Side-chain replacements in a nanobody directed at a RelE/StbE family toxin

The binder covers a surface formed by helices, an adjoining strand and the N-terminal segment of a RelE/StbE family addiction module toxin from Bacilli. The helices present aliphatic side chains bordered by charged ones, many of them acidic. All structures and binding effects described here come from computational prediction, not from laboratory measurement.

Target sequence, possibly a single domain of the protein: MNEYRIEVSESAQNDLREIVRYIQTDLTSPGTAEHFLDGIEKMLEQLAFMPQKFQYVRDDYLASKEYRYTRYKSYLIFYTVDDNHHFVYIHRILNSSRQWEYLI

Starting nanobody (VHH) sequence: DVQLVESGGGLVHPGGSLRLSCAASGRTDNVETMGWFRQAPGKDREFVAAIRLLVGKAYYADSVQGRFTISRDNDKNSVYLQMNSLKPEDTAVYYCAATPTFFRAKPEDYYAYWGRGTQVTVSS

In silico complex, binder last:
């Protein structure tokens, strides 16, 4: 079983930074921010070994582009898989309550 | 771009201590993880320690756990490696490294920026 390389987009890195800032500052909970990032890291580890594990998004257009997602707490991790080059591209990490169809 | 400058290497006796420093400059606003790797003569470069700058989470190789402590000073864009109870096996060139990603602090191929290295020699 070949491990996939994880590529995290600049947008997804910014998404993570904003979520962490919110947790640390607005919720004043630094321990929760660390736990959140640990959870994200565990999800990305799963994708590195079994990237086809999670379902396509339910939007017809995005599904036709093979966008998949997984959930961690209230957040969705949107990604695509390049089987030819063995990498997973993380596009966005967005709160599930947002209109993410227009943000991806 | 990001430039990394290490300092604090040297010669110490077994059981001694050293404190390594790494200062980052340039486009440091995108650096999320900084760490230390080391390479002994004739060996592959190996992970030593890393810290996520935003939350302060530290990671250590098993071989240094309990002896080394990584810390950060975000105001100075710097990280430090306090190395205690040094052993001859710790002799190596120590490299500072940095990456914009939150993912995987240990594999070196996830690190985008590298310093030139500083020599640490533990010998009687």
């Amino acid at each position: 079983m070949n491990e996939y390389r994880i590529e995290v987009s600049e947008s997804a890195q910014n998404d993570l930074r904003e979520i962490v800032r919110y947790i640390q500052t607005d919720l004043t909970s630094p321990g929760t921010a660390e736990h959140f990032l640990d959870g994200i890291e565990k999800m990305l580890e799963q994708l590195a070994f079994m990237p086809q594990k999670f379902q396509y998004v339910r939007d017809d257009y995005l599904a036709s582009k093979e966008y998949r997602y997984t959930r961690y707490k209230s957040y969705l991790i949107f990604y695509t898989v390049d089987d030819n080059h063995h990498f997973v591209y993380i596009h966005r990490i967005l709160n599930s309550s947002r209109q993410w169809e227009y943000l991806i | 771009d990001v430039q990394l400058v290490e300092s604090g290497g040297g010669l110490v006796h077994p059981g001694g201590s050293l404190r390594l420093s790494c200062a980052a400059s340039g486009r440091t606003d995108n650096v999320e993880t900084m760490g230390w790797f080391r390479q002994a003569p004739g060996k592959d470069r190996e992970f030593v320690a890393a810290i996520r700058l935003l939350v302060g989470k530290a990671y250590y190789a098993d071989s240094v756990q309990g002896r080394f402590t990584i810390s950060r000073d975000n105001d100075k864009n710097s990280v430090y490696l306090q190395m205690n109870s040094l052993k001859p096996e710790d002799t190596a060139v120590y490299y500072c490294a940095a990456t914009p990603t939150f993912f995987r602090a240990k594999p070196e191929d996830y690190y985008a920026y590298w310093g030139r290295g500083t020599q640490v020699t533990v010998s009687s």

Residues are numbered sequentially along each chain, without an antibody numbering scheme. At the outset, the binder's CDR1 and CDR2 meet the helices, while CDR3 spans helices and strand. Each mutant is made from and compared with the template, meaning the best design so far.

1. The Arg52 to Leu mutant should bind the target just as the template does. In CDR2, Arg52 rests against target Leu37 and forms salt bridges with target Asp38 and Glu41, whereas leucine only grazes Leu37. Binder Pro100 and Arg104 also lose their links to target Gln13 and Glu45, respectively. These polar contacts appear dispensable, but the replacement is not kept.

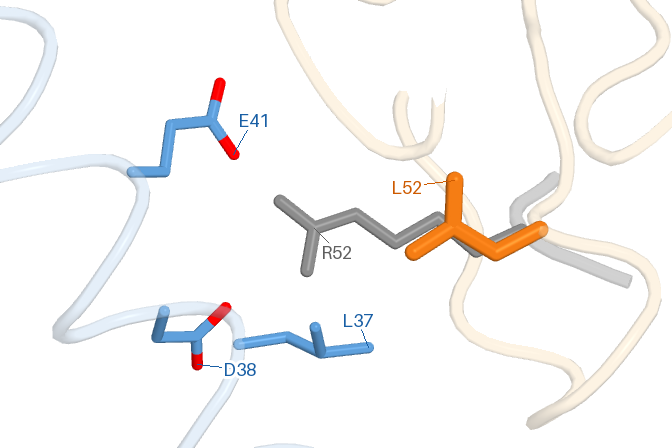
Arg52 to Leu beside target Leu37, Asp38 and Glu41, with the old side chain gray, the new one orange and target residues blue. These views use one predicted model apiece and draw its polar contacts as dashes; the description keeps to bonds found in a majority of the models.

2. For the Arg104 to Tyr mutant, the predicted affinity declines. Arg104, in CDR3, pairs with target Glu3 and Glu45 and makes a backbone hydrogen bond to target Glu41. The mutant cannot be placed on the target with confidence, so its contacts offer no explanation. The template stands.

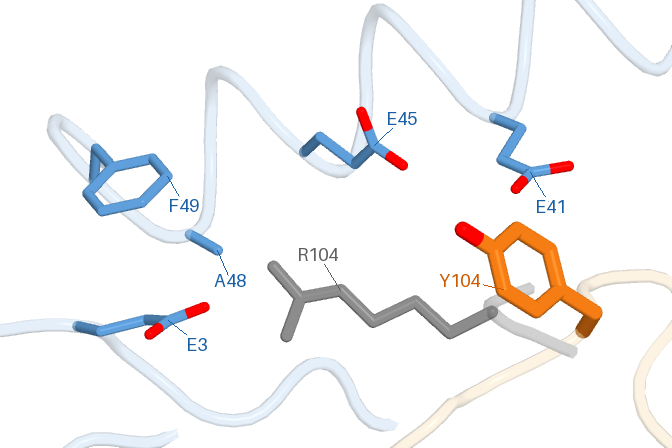
Arg104 to Tyr, with target Glu3, Glu41, Glu45, Ala48 and Phe49.

3. Modelled engagement of the target intensifies when Pro100 to Arg and Pro107 to Arg are combined in CDR3. Position 100 keeps its backbone hydrogen bond to target Gln13, and position 107, previously without a stable contact, gains a salt bridge with target Glu3. Binder Leu54 and Arg104 lose backbone hydrogen bonds to target Gln24 and Glu41, respectively. The new charge pair may help, as may the loop's freedom without these prolines, but neither replacement is tested alone. Both enter the template.

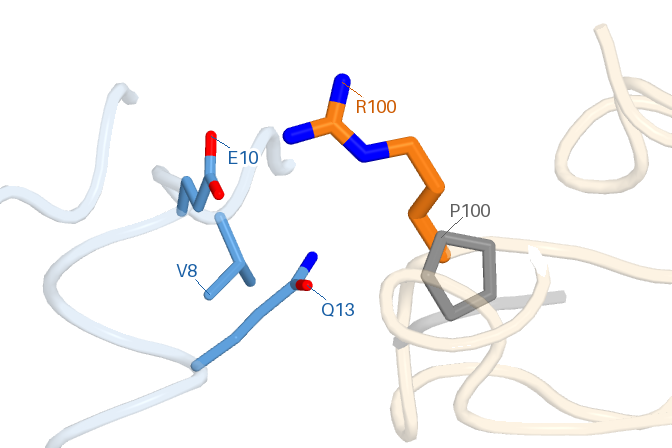
Pro100 to Arg, with target Val8, Glu10 and Gln13.

4. Judged against the template, Asp109 to Ser confers no change in predicted binding. Serine gives up this CDR3 residue's salt bridge with target Arg5 but preserves the backbone hydrogen bond to it, suggesting that the charge adds little. Binder Lys57 also stops packing against target Asp38. Asp109 stays.

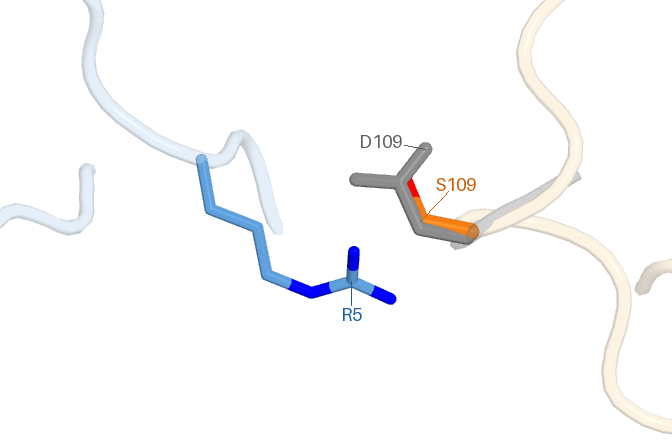
Asp109 to Ser, with target Arg5.

5. The Glu32 to Gln mutant is expected to bind as well as the template. Neutralizing this CDR1 residue exchanges a salt bridge with target Arg17 for glancing contact with Gln13 and Arg17, while binder Phe102 gains packing against target Leu37. The ion pair may be worth little, or the packing may offset its loss. Glu32 is retained.

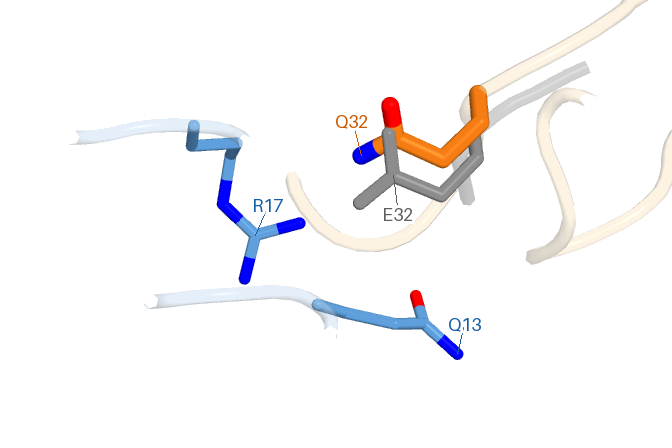
Glu32 to Gln, with target Gln13 and Arg17.

6. For the Val55 to Ala mutant, the computed affinity holds steady. This CDR2 position shifts its packing from target Leu37 to Glu34, and binder Phe102 picks up contact with Leu37. Binder Arg104 regains its backbone hydrogen bond to target Glu41 and lies against Glu45. Such adjustments plausibly compensate for the smaller side chain, and the template is unchanged.

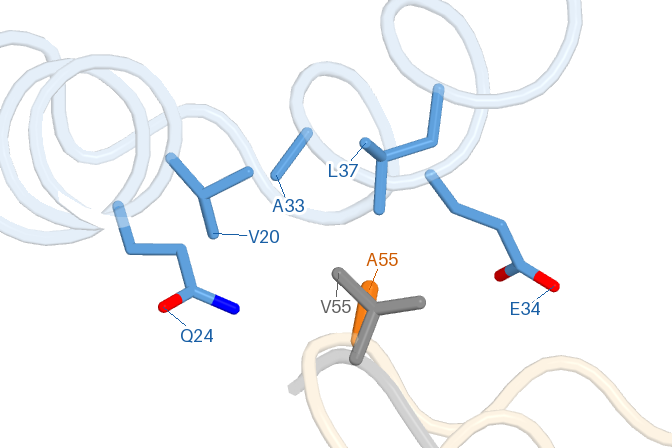
Val55 to Ala, with target Val20, Gln24, Ala33, Glu34 and Leu37.

7. With Arg52 to Gln and Asp109 to Gly together, predicted engagement persists unchanged. Gln52 merely brushes target Leu37, and Gly109 keeps the backbone hydrogen bond to target Arg5. The salt bridges from these positions to target Asp38, Glu41 and Arg5 all disappear, again suggesting that they are expendable. Binder Phe102 gains contact with Leu37, while binder Lys57 loses packing against Asp38 and binder Tyr59 loses its hydrogen bond to Glu41. Neither replacement is adopted.

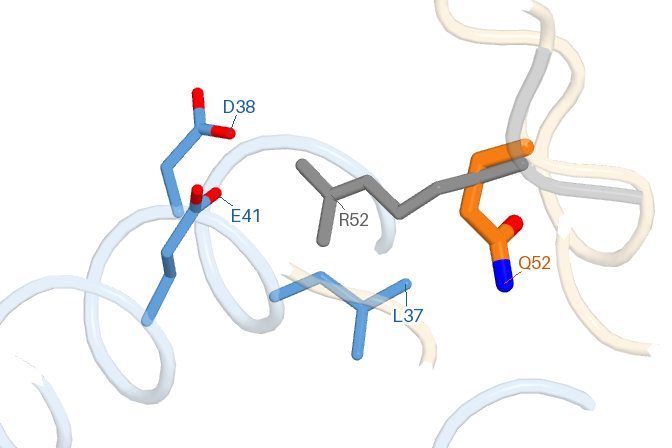
Arg52 to Gln, with target Leu37, Asp38 and Glu41.

8. Relative to the template, Ala112 to Asp makes no appreciable difference to modelled binding. Alanine at this CDR3 position has no lasting target contact, and aspartate only just reaches target Arg5. Meanwhile, binder Asp109 loses its salt bridge with Arg5, and binder Asp29 comes near the like-charged target Glu10. The added acid finds no firm partner and is not kept.

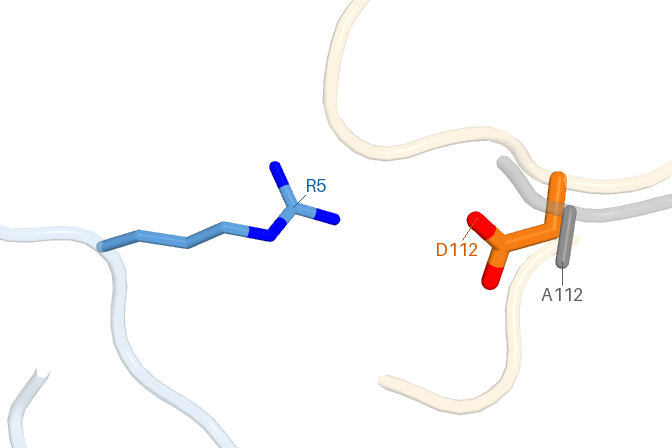
Ala112 to Asp, with target Arg5.

9. The Thr101 to Val mutant should bind about as avidly as the template. Thr101, in CDR3, lightly touches target Val8 and Gln13, and the similarly shaped valine skims Val8 alone. There is probably too little contact for a hydroxyl-to-methyl exchange to matter. Threonine remains.

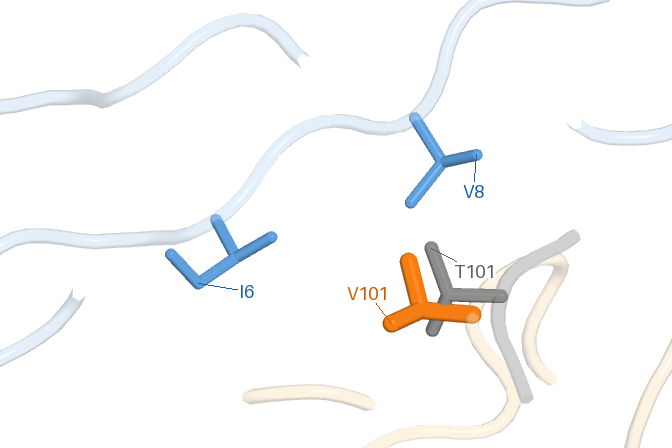
Thr101 to Val, with target Ile6 and Val8.

10. For the Arg104 to Phe mutant, the predicted affinity improves. Salt bridges with target Glu3 and Glu45 give way to packing against target Ile6 and Leu44 and a backbone hydrogen bond to Glu41. Binder Val55 gains contact with target Glu34, and binder Phe102 leaves target Ile40 for Gln13 and Arg17. Binder Lys57 loses packing against target Asp38, and binder Tyr59 its hydrogen bond to Glu41. The ring seems to suit the nonpolar patch between strand and helix. Tyrosine may have fared differently because of its hydroxyl, or because the earlier template lacked Arg107 to pair with Glu3. Phe104 is carried forward.

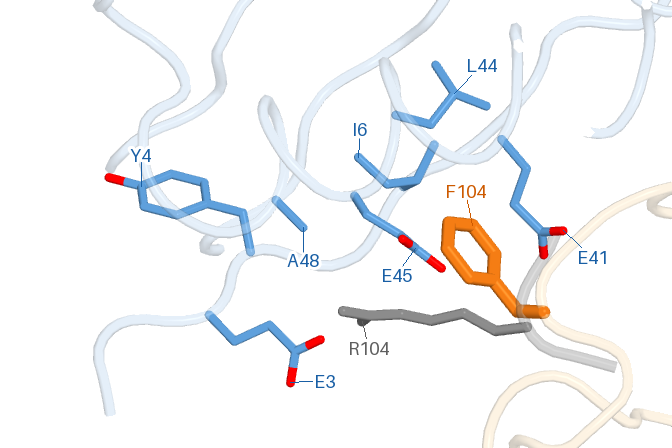
Arg104 to Phe, with target Glu3, Tyr4, Ile6, Glu41, Leu44, Glu45 and Ala48.

11. Modelled engagement intensifies when Arg52 to Leu is made in the present template. As in mutant 1, the salt bridges with target Asp38 and Glu41 vanish and only slight contact with Leu37 remains. The contacts do not explain the gain. Since the same replacement was neutral earlier, its value apparently depends on the altered CDR3. Leu52 joins the template.

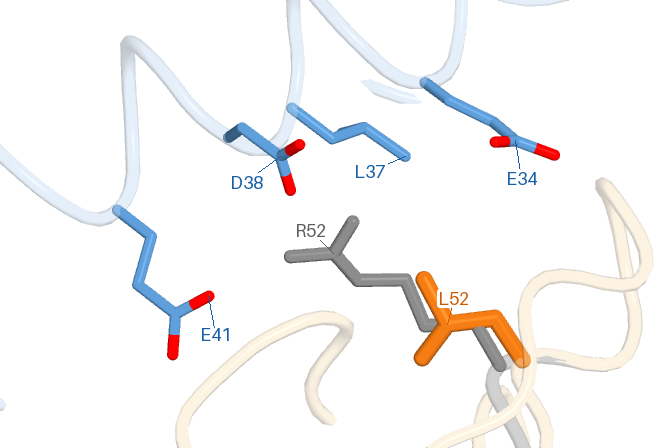
Arg52 to Leu, with target Glu34, Leu37, Asp38 and Glu41.

12. Judged against the template, Tyr110 to His confers diminished predicted binding. Tyr110, in CDR3, lies against target Arg5 and Ile6 and hydrogen-bonds to the Ile6 backbone. Histidine retains only a faint contact with Ile6, presumably because the smaller ring can neither cover the strand nor reach its backbone. Tyrosine is kept.

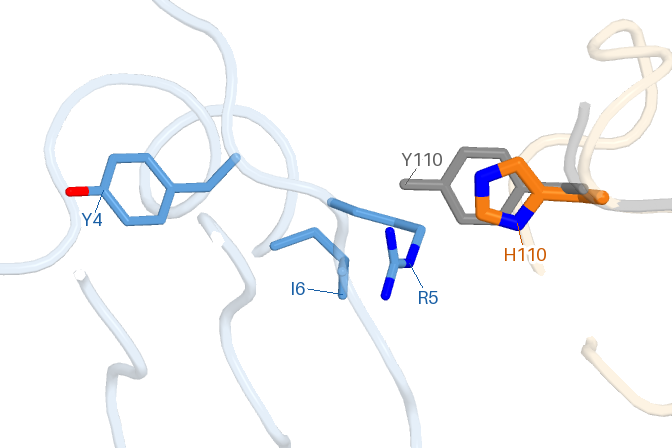
Tyr110 to His, with target Tyr4, Arg5 and Ile6.

13. The mutant combining Arg107 to Thr with Tyr110 to Phe should bind less avidly than the template. Thr107 has no persistent contact in place of the salt bridge with target Glu3. Phe110 still packs against target Arg5 but no longer against Ile6, and it lacks the hydroxyl for bonding to the Ile6 backbone. Binder Phe102 also loses contact with target Gln13. Either replacement could be responsible, and neither is kept.

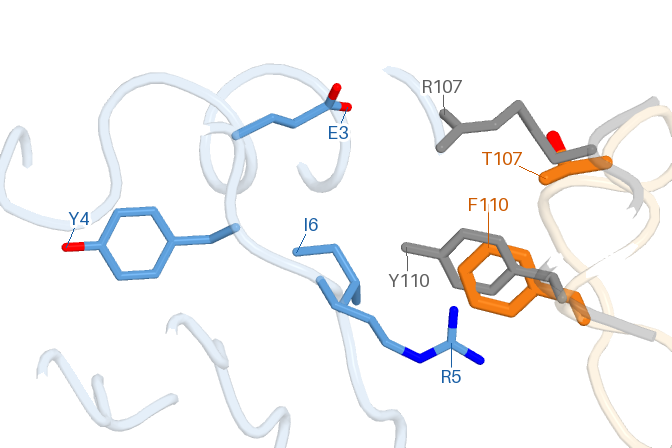
Tyr110 to Phe and Arg107 to Thr, with target Glu3, Tyr4, Arg5 and Ile6.

14. For the Phe104 to Met mutant, the computed affinity declines. Methionine keeps the backbone hydrogen bond to target Glu41 but loses the packing that the ring makes against Ile6 and Glu41 in this template. Hydrophobicity alone thus seems insufficient, and a flexible chain may fill the site less well than a flat phenyl group. Phe104 stays.

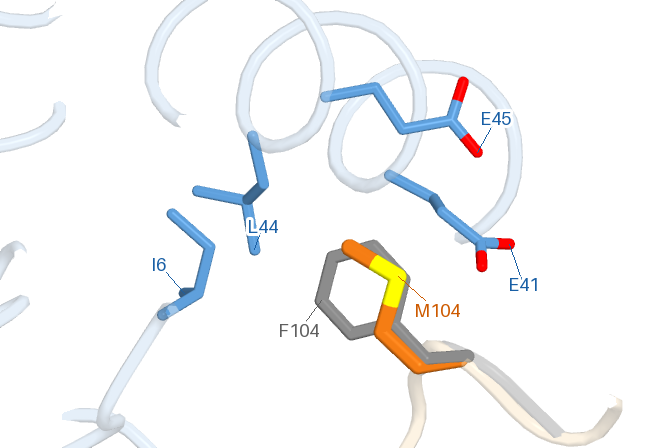
Phe104 to Met, with target Ile6, Glu41, Leu44 and Glu45.

15. Predicted engagement by the Asp109 to Gln mutant persists unchanged. In this template, Asp109 holds target Arg5 only through a backbone hydrogen bond, which glutamine makes equally. The side chain appears to contribute little, and the replacement is not adopted.

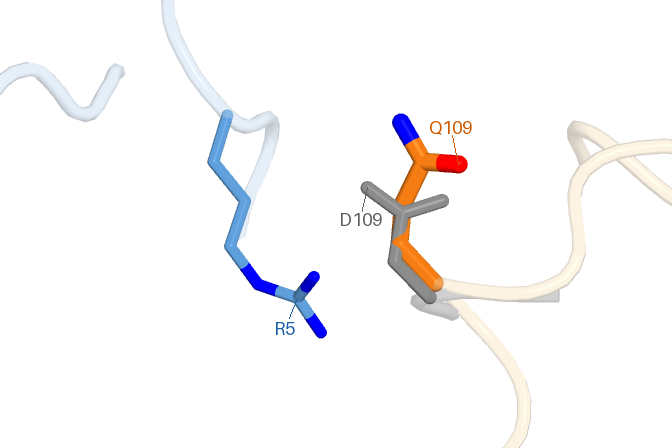
Asp109 to Gln, with target Arg5.

16. Compared with the template, Lys57 to Arg confers no change in expected binding. Either basic residue at this CDR2 position lies along target Glu34 and pairs with target Asp38, so the larger guanidinium group offers no evident advantage. Lysine is retained.

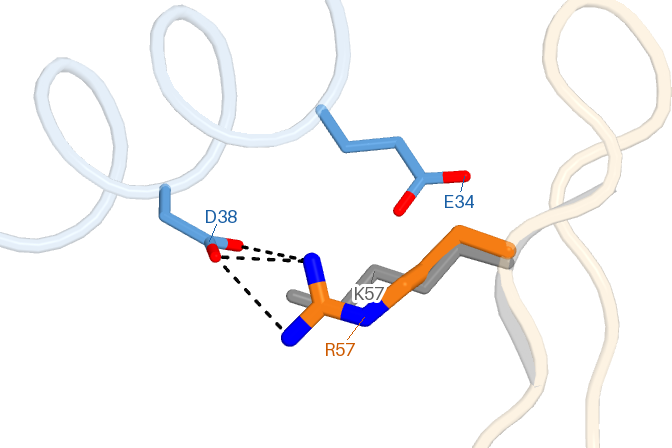
Lys57 to Arg, with target Glu34 and Asp38.

17. The Asp109 to Glu mutant should bind just as the template does. The longer acid keeps the backbone hydrogen bond to target Arg5 without forming a salt bridge. As with serine, glycine and glutamine, the main chain seems to do the work. The template stands.

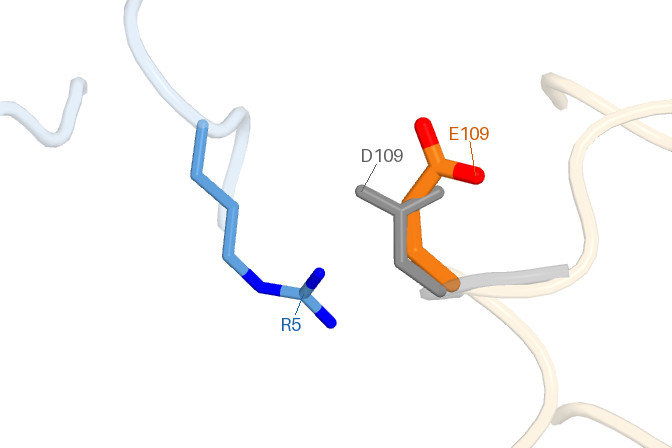
Asp109 to Glu, with target Arg5.

18. For the Asn30 to Ser mutant, the modelled affinity holds steady. Asn30, in CDR1, grazes target Glu10 and Arg17, and the shorter serine grazes only Arg17. So marginal a contact probably costs little when lost. Asn30 remains.

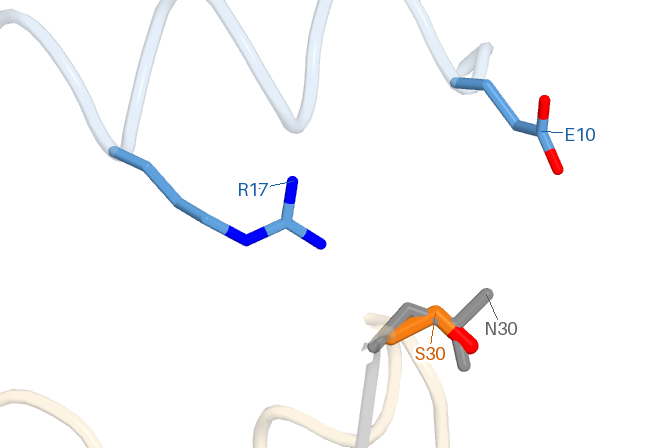
Asn30 to Ser, with target Glu10 and Arg17.

19. Computed engagement by the Asn30 to Pro mutant persists unchanged. Proline restricts the backbone and gives up the light contacts with target Glu10 and Arg17, which suggests that this position lies at the tolerant edge of the interface. The replacement is not kept.

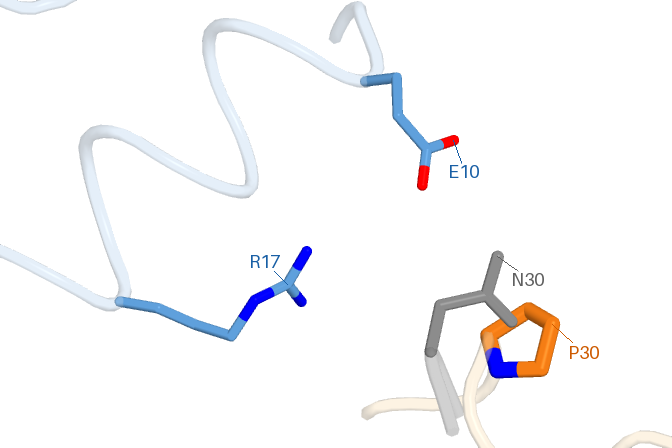
Asn30 to Pro, with target Glu10 and Arg17.

The best design overall is mutant 11, carrying Arg52 to Leu, Pro100 to Arg, Arg104 to Phe and Pro107 to Arg. It is predicted to bind far better than the starting nanobody, and its interface is modelled with confidence.

Final sequence: DVQLVESGGGLVHPGGSLRLSCAASGRTDNVETMGWFRQAPGKDREFVAAILLLVGKAYYADSVQGRFTISRDNDKNSVYLQMNSLKPEDTAVYYCAATRTFFFAKREDYYAYWGRGTQVTVSS

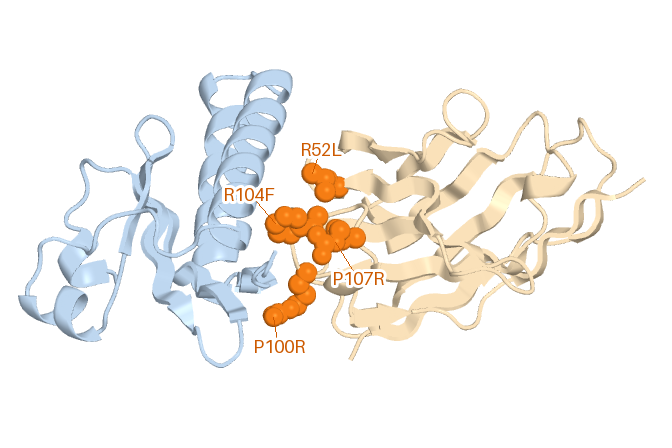
The whole final complex, with the target pale blue, the binder pale orange and side chains that differ from the start shown as orange spheres.

Against this target, the predictions favor an interface carried by aromatic residues of CDR3. Binder position 104 prefers phenylalanine, packed against target Ile6 and Glu41, and position 110 prefers tyrosine, which covers target Arg5 and Ile6 and bonds to the strand backbone. Binder Phe102 and Phe103 together cover target Leu16, Leu37, Ile40 and Leu44, and binder Leu54 lies against target Arg17 and Val20, although these binder residues were never varied.

Charge appears to matter selectively. Binder Arg107, which pairs with target Glu3, is favored together with Arg100, and either lysine or arginine serves at position 57 opposite target Asp38. The salt bridges from binder positions 32, 52 and 109 look dispensable, and leucine is preferred at 52 once CDR3 has been altered. Positions 30, 55, 101 and 112 tolerate the replacements tried. The predictions argue against methionine at 104, tyrosine at 104 (at least in the starting background), histidine at 110, and removing the Arg107 charge together with the Tyr110 hydroxyl.